User: The target is a putative XRE family transcriptional regulator from Alicyclobacillaceae, possibly just one domain of it: MIKCHLSKLIGKHKHSLADVHRLTGLSRATLHRLYHETNDAIRYETIKKLCSLYRCQVVDLIKWIPDNKVNDENGQTDSVPGMP

The starting binder is this nanobody: ELQLVESGGGLVQAGGSLTVSCAASGDVDRIIAMGWSRQAPGKERELVAEINIFGTINYADTVKGRFTISRDNAKNTLYLQMNSLKPEDTAMYYCAAELLGSPRPGFNHWGQGTQVTVSG

Which part of the target are we looking at?

Reply: The site comprises target His13, Asp19, Arg22, Leu23, Thr24, Lys49, Ser52, Leu53 and Tyr54 in helices, with Lys14, His15, Gly25 and Arg55 in loops. Numbering runs sequentially along each chain, without an antibody scheme. All structures and outcomes here are computed, so verdicts on binding describe a predicted interface that no experiment has checked.

User: Each round builds on the best design so far, the parent. What do p.Ile31Phe in the binder's CDR1 and p.Glu98Arg in CDR3 do?

Reply: The starting nanobody has no reliable placement on the target, so neither old residue has assignable contacts. The pair ranks worse and is dropped. The variant cannot be placed reliably either, which leaves the decline unexplained.

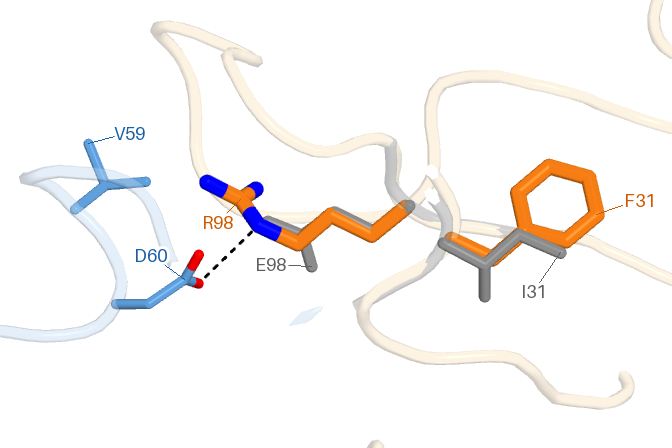
Mutations p.Ile31Phe and p.Glu98Arg are shown with target Val59 and Asp60, the old binder overlaid on the new pose, with old side chains gray, new ones orange and target residues blue. Only one of the repeated predictions is pictured each time, with dashes for its possible hydrogen bonds; the text counts only contacts that most of the models share.

User: What about p.Ile53Leu in CDR2?

Reply: Binder Ile53 likewise has no dependable contacts. This mutation scores above the start and gives the new parent. A pose emerges, with binder Leu53 resting against target Ser52. Leucine branches farther from the backbone than isoleucine, which may help the loop fit the helix.

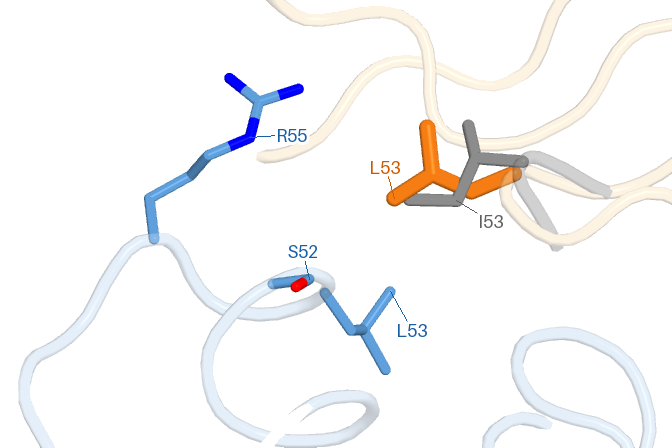
Mutation p.Ile53Leu is shown with target Ser52, Leu53 and Arg55.

User: And p.Ile31Arg with p.Leu53Val?

Reply: Binder Ile31 grazes target Arg55, and binder Leu53 lies against target Ser52. The variant ranks far worse, so the parent stays. No credible pose remains. Arginine might repel Arg55, and valine restores branching near the backbone, but their effects cannot be separated here.

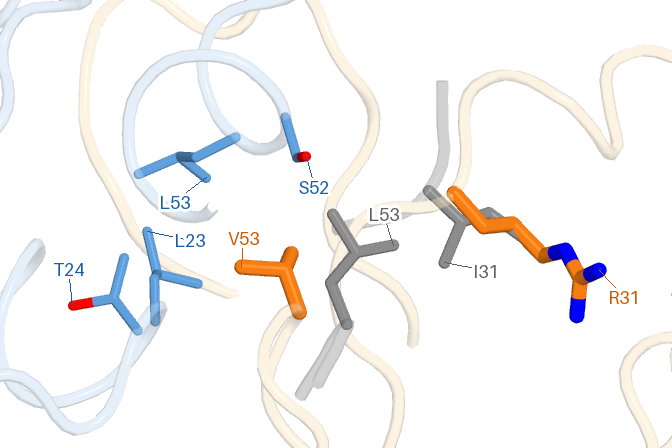
Mutations p.Ile31Arg and p.Leu53Val are overlaid on the parent's pose beside target Leu23, Thr24, Ser52 and Leu53.

User: How do p.Asp29Phe in CDR1 and p.Leu100Ile in CDR3 fare?

Reply: The backbone of binder Asp29 hydrogen-bonds to target Arg55, while binder Leu100 sits against target His13, Tyr54 and Arg55. Together the mutations are predicted to be helpful, and both are kept. Phe29 retains the hydrogen bond and adds packing against Arg55, and Ile100 keeps the same partners. Aromatic rings often lie well against arginine, a plausible explanation, though either change could contribute.

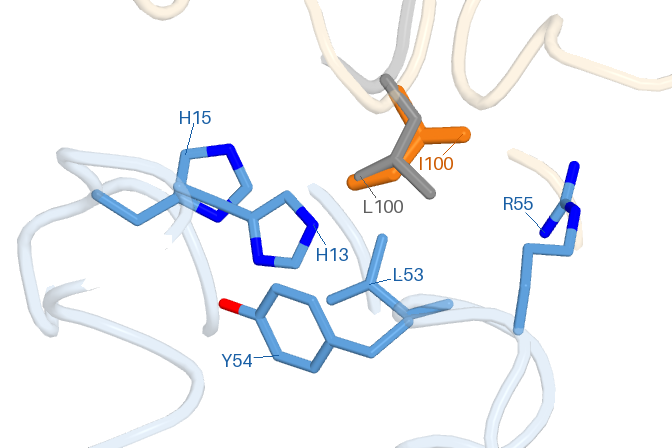
Mutation p.Leu100Ile appears among target His13, His15, Leu53, Tyr54 and Arg55.

User: What happens with p.Ala33Asn in CDR1 and p.Ile57Lys in CDR2?

Reply: Binder Ala33 only just reaches target Leu23, and binder Ile57 has no lasting contact. The pair ranks better and is carried forward. Asn33 now nestles against Leu23, Lys57 stays uninvolved, and binder Leu53 regains packing against target Ser52. Asparagine may fill space that alanine leaves empty, but this round does not isolate it.

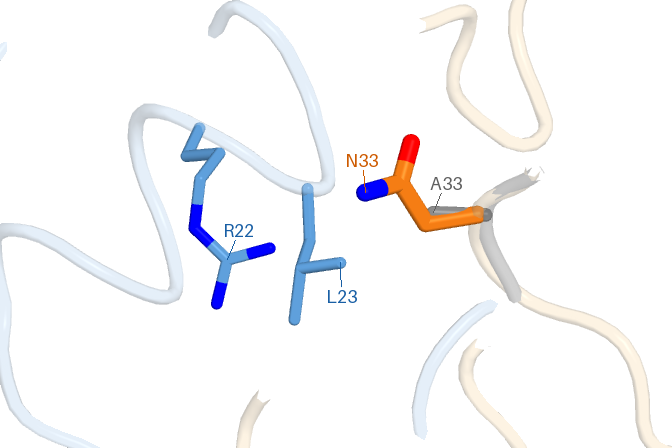
Mutation p.Ala33Asn is drawn with target Arg22 and Leu23.

User: What of p.Asn52Gln in CDR2 with p.Pro105Asn in CDR3?

Reply: Binder Asn52 hydrogen-bonds to the backbone of target Arg22 and Leu23 and leans on Leu23; binder Pro105 meets target Asp19. This variant scores far below the parent and is discarded. Its placement becomes uncertain. Glutamine may be too long for those hydrogen bonds, or losing proline may loosen CDR3.

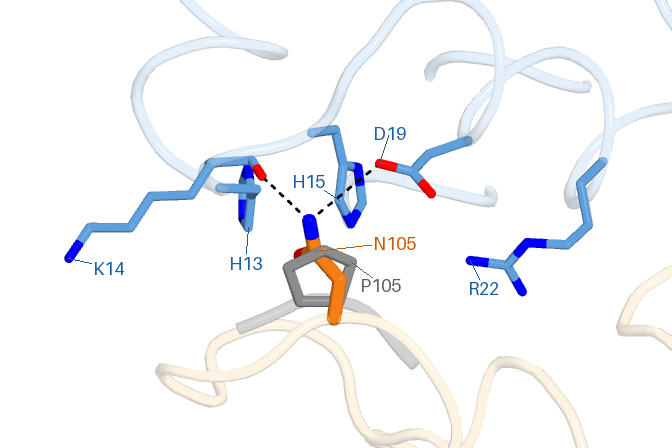
Mutation p.Pro105Asn appears with target His13, Lys14, His15, Asp19 and Arg22.

User: Suppose CDR2 takes p.Glu50Leu and p.Thr56Arg?

Reply: Binder Glu50 brushes target Arg22, and binder Thr56 skims target Thr24 and Gly25. The combination is predicted to be very harmful and is not kept. No trustworthy pose survives. Removing an acid and adding a base near Arg22 could be unfavorable, but such light contacts hardly explain so large a loss.

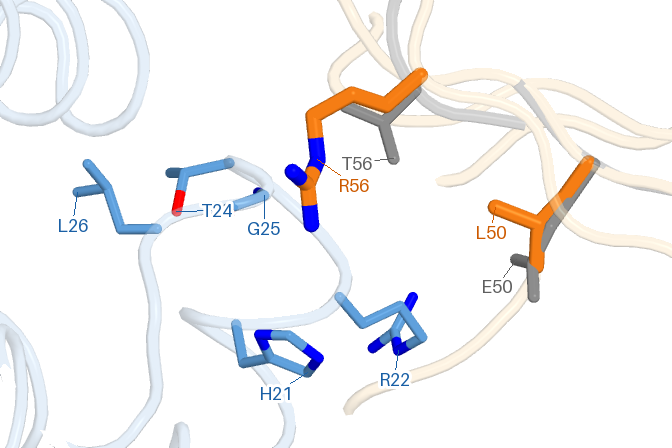
Mutations p.Glu50Leu and p.Thr56Arg are overlaid on the parent's pose near target Arg22, Thr24 and Gly25.

User: And p.Ile32Trp alone, in CDR1?

Reply: Binder Ile32 presses against target Leu23 and Leu53. Tryptophan ranks far worse, so isoleucine stays. The nanobody no longer has a convincing position, probably because the double ring is too bulky for the space by those leucines, even though it is hydrophobic.

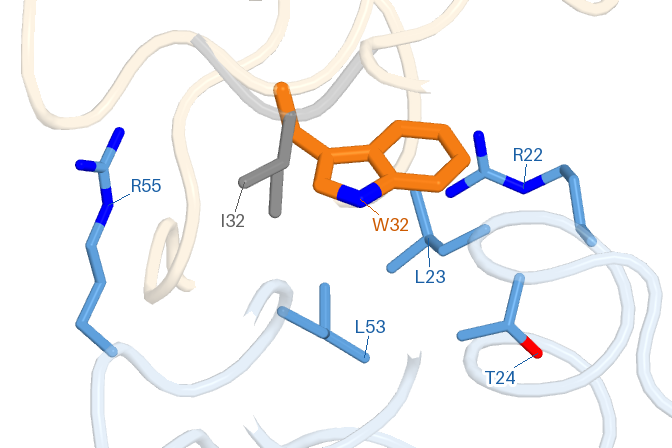
Mutation p.Ile32Trp is shown with target Arg22, Leu23, Thr24, Leu53 and Arg55.

User: How about p.Val28Thr and p.Asn33Asp, both in CDR1?

Reply: Binder Val28 makes no persistent contact, while binder Asn33 lies against target Leu23. The result scores far below the parent and is set aside. Asp33 still touches Leu23 and gains a salt bridge to target Arg22, but binder Ile100 loses its packing against target Arg55. Burying a charge beside a leucine may cost more than the bridge returns, though the blame is not isolated.

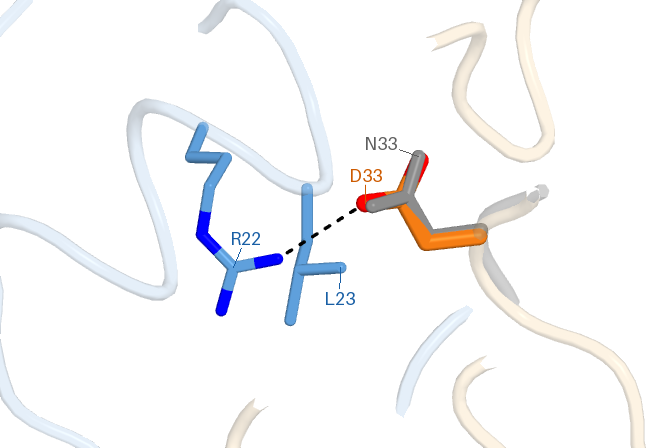
Mutation p.Asn33Asp appears beside target Arg22 and Leu23.

User: What does p.Leu53Val do by itself?

Reply: The parent's Leu53 rests on target Ser52. Valine is predicted to be very harmful, and leucine is retained. Val53 has no sustained contact, which suggests it is too short. Since isoleucine also ranks worse than leucine here, branching next to the backbone may matter too.

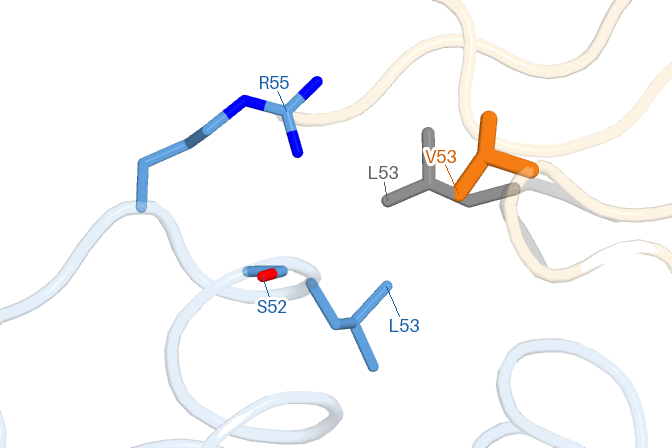
Mutation p.Leu53Val is drawn with target Ser52, Leu53 and Arg55.

User: And p.Phe29Glu with p.Ile100Leu?

Reply: Binder Phe29 makes its backbone hydrogen bond to target Arg55, and binder Ile100 contacts target His13, Tyr54 and Arg55. The pair ranks worse, leaving the parent unchanged. Glu29 and Leu100 preserve those interactions, so the contacts do not explain the decline.

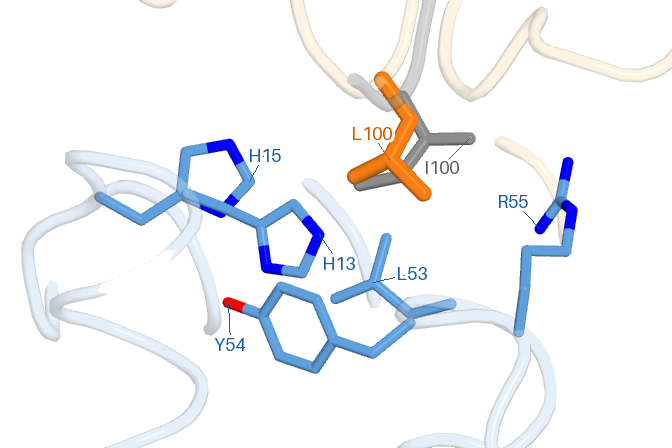
Mutation p.Ile100Leu is shown among target His13, His15, Leu53, Tyr54 and Arg55.

User: What if p.Val28Thr comes with p.Thr56Asn?

Reply: Binder Val28 has no regular partner, and binder Thr56 lightly touches target Thr24 and Gly25. This design scores above the parent and replaces it. Thr28 remains uninvolved and Asn56 grazes the same two residues, so no new contact accounts for the gain. With threonine tolerated here, Asp33 looks the likelier cause of the earlier loss involving p.Val28Thr.

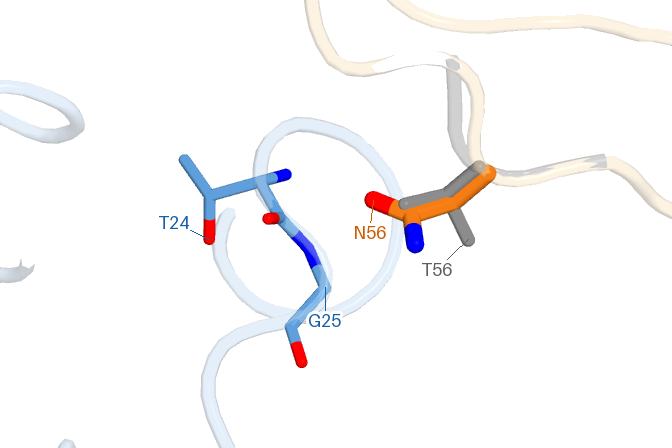
Mutation p.Thr56Asn appears with target Thr24 and Gly25.

User: How does p.Phe54Val in CDR2 fare?

Reply: Binder Phe54 lies across target Thr24, Lys49 and Ser52. With valine the design ranks far worse, and the mutation is dropped. No reliable pose is found. The ring probably bridges these helical residues over a distance that valine cannot cover.

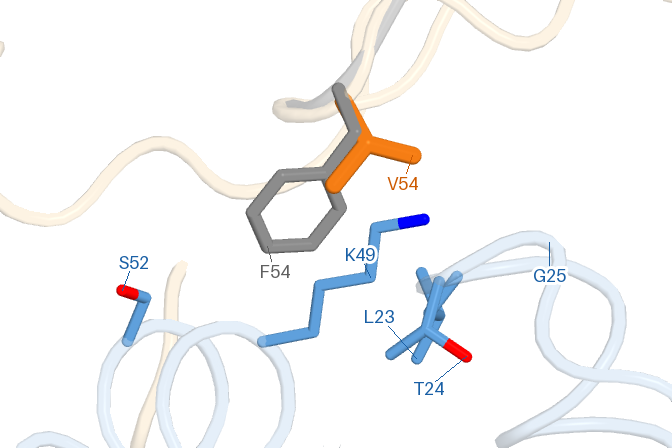
Mutation p.Phe54Val is overlaid on the parent's pose with target Leu23, Thr24, Gly25, Lys49 and Ser52.

User: And p.Asn33Ile together with p.Phe54Val?

Reply: Binder Asn33 contacts target Leu23, and binder Phe54 covers target Thr24, Lys49 and Ser52. The pair scores far below the parent, which stands. Placement is again uncertain. Valine alone suffices for such a loss, so this says little about Ile33 except that it fails to compensate.

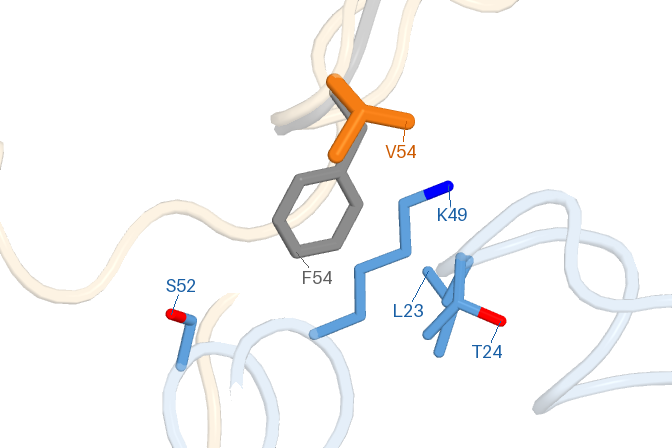
Mutation p.Phe54Val in this double variant is overlaid on the parent's pose near target Leu23, Thr24, Lys49 and Ser52.

User: What about p.Leu53Tyr with p.Glu98Ile?

Reply: In this parent, binder Leu53 only brushes target Leu23, Ser52, Leu53 and Arg55, while binder Glu98 forms a salt bridge with target Arg22. The combination is predicted to be very harmful and is rejected. It yields no dependable pose. Isoleucine cannot make the bridge, and tyrosine may crowd its neighbors; either could be responsible.

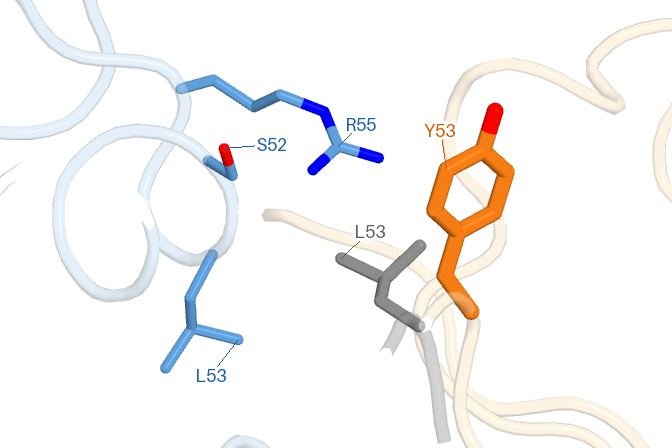
Mutation p.Leu53Tyr is overlaid on the parent's pose beside target Ser52, Leu53 and Arg55.

User: What comes of p.Asn33Glu and p.Ile100Asp?

Reply: Binder Asn33 sits on target Leu23, and binder Ile100 on target His13, Tyr54 and Arg55. Ranking far worse, the variant is left behind. It cannot be positioned with confidence. Both mutations put charge where neutral side chains pack, and stripping water from those acids is probably costly.

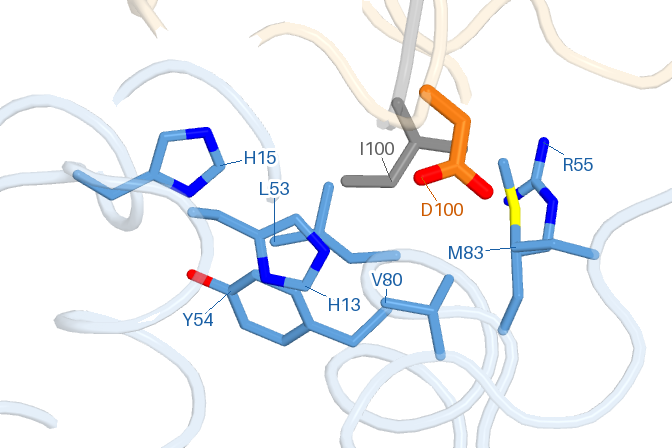
Mutation p.Ile100Asp is overlaid on the parent's pose among target residues including His13, His15, Tyr54 and Arg55.

User: And p.Phe54Val with p.Pro105Gly?

Reply: Binder Phe54 spans target Thr24, Lys49 and Ser52, while binder Pro105 fits against target Lys14, His15 and Asp19. This pair scores far below the parent and is not adopted. There is no clear pose. Glycine could make CDR3 floppier, but the damage expected from valine hides any separate effect.

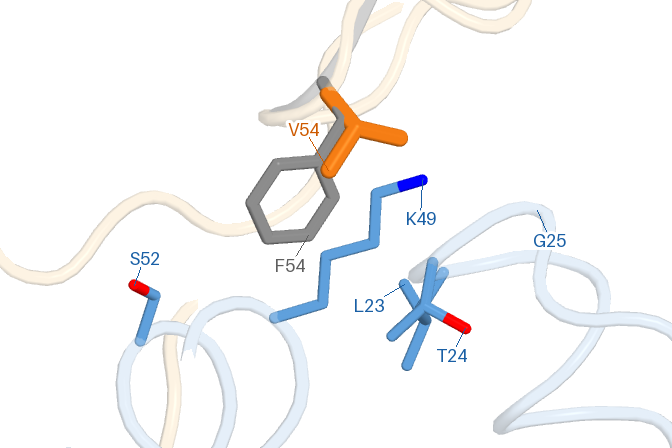
Mutation p.Phe54Val from this pair is superimposed on the parent's pose by target Leu23, Thr24, Gly25, Lys49 and Ser52.

User: What does p.Phe54Asp do?

Reply: It replaces the same binder ring that covers target Thr24, Lys49 and Ser52. The mutation is predicted to be very harmful, so phenylalanine remains. Although aspartate could in principle pair with Lys49, no convincing pose forms. This patch seems to need broad nonpolar coverage more than an opposite charge.

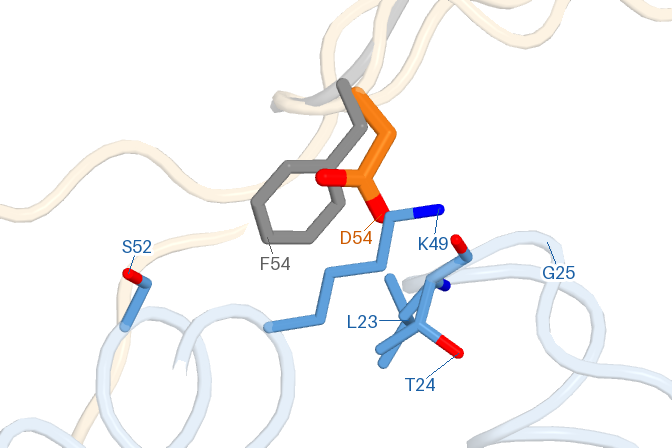
Mutation p.Phe54Asp is overlaid on the parent's pose with target Leu23, Thr24, Gly25, Lys49 and Ser52.

User: How do p.Asn52Ser and p.Leu53Phe fare?

Reply: Binder Asn52 hydrogen-bonds to the backbone of target Arg22 and Leu23 and rests against Leu23; binder Leu53 skims target Leu23, Ser52, Leu53 and Arg55. The variant ranks far worse, and the parent is kept. Ser52 retains both Leu23 interactions but loses the bond to Arg22, and Phe53 finds no stable partner. Binder Glu50 gains a salt bridge to target Arg22 and binder Phe54 reaches target Leu53, while binder Pro105 leaves target Asp19. The interface may shift so that the gains cannot repay the losses, though neither mutation is isolated.

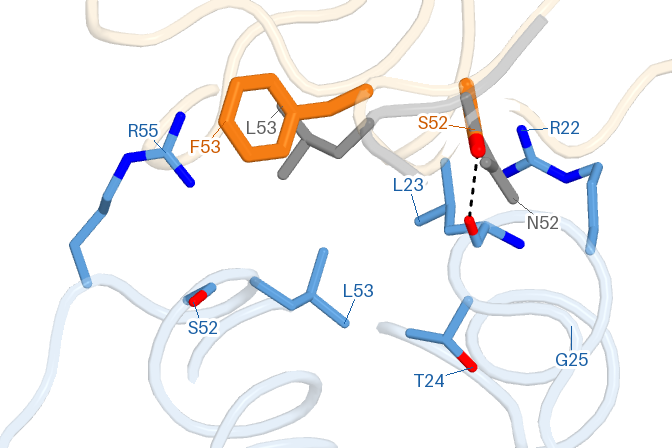
Mutations p.Asn52Ser and p.Leu53Phe appear with target residues including Arg22, Leu23, Ser52 and Leu53.

User: Which design is best overall?

Reply: It is the parent carrying p.Val28Thr, p.Asp29Phe, p.Ala33Asn, p.Ile53Leu, p.Thr56Asn, p.Ile57Lys and p.Leu100Ile. It ranks far better than the start, with moderate confidence in its predicted interface.

Its sequence is: ELQLVESGGGLVQAGGSLTVSCAASGDTFRIINMGWSRQAPGKERELVAEINLFGNKNYADTVKGRFTISRDNAKNTLYLQMNSLKPEDTAMYYCAAELIGSPRPGFNHWGQGTQVTVSG

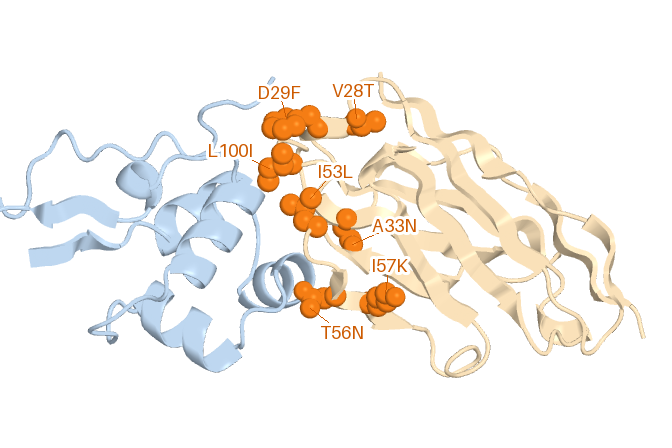
The whole final complex shows the target in pale blue and the binder in pale orange, with side chains that differ from the start as orange spheres.

User: So what does this target want from a binder?

Reply: The predictions favor a close fit around target Leu23, supplied by the binder's aliphatic Ile32, its neutral Asn33 and its Asn52, whose amide reaches the target backbone. In CDR2 they also favor leucine at binder position 53 and the broad ring of Phe54 over target Thr24, Lys49 and Ser52.

Around target Arg55, the favored combination is an aromatic Phe29 and a hydrophobic Ile100 on the binder, the latter also meeting target His13 and Tyr54. Binder Glu98 offers an acid to target Arg22, and the rigid Pro105 lies against target Lys14, His15 and Asp19. The evidence is clearest for binder positions 32, 53 and 54, where single mutations isolate the effect; the others rest on paired changes.

The predictions argue against tryptophan's bulk at binder position 32, branching next to the backbone at 53 and small side chains at 54, and more tentatively against acids at 33 or 100 and replacing Asn52, Glu98 or Pro105. They favor preserving the existing packing and hydrogen bonds over trading them for an extra salt bridge to target Arg22.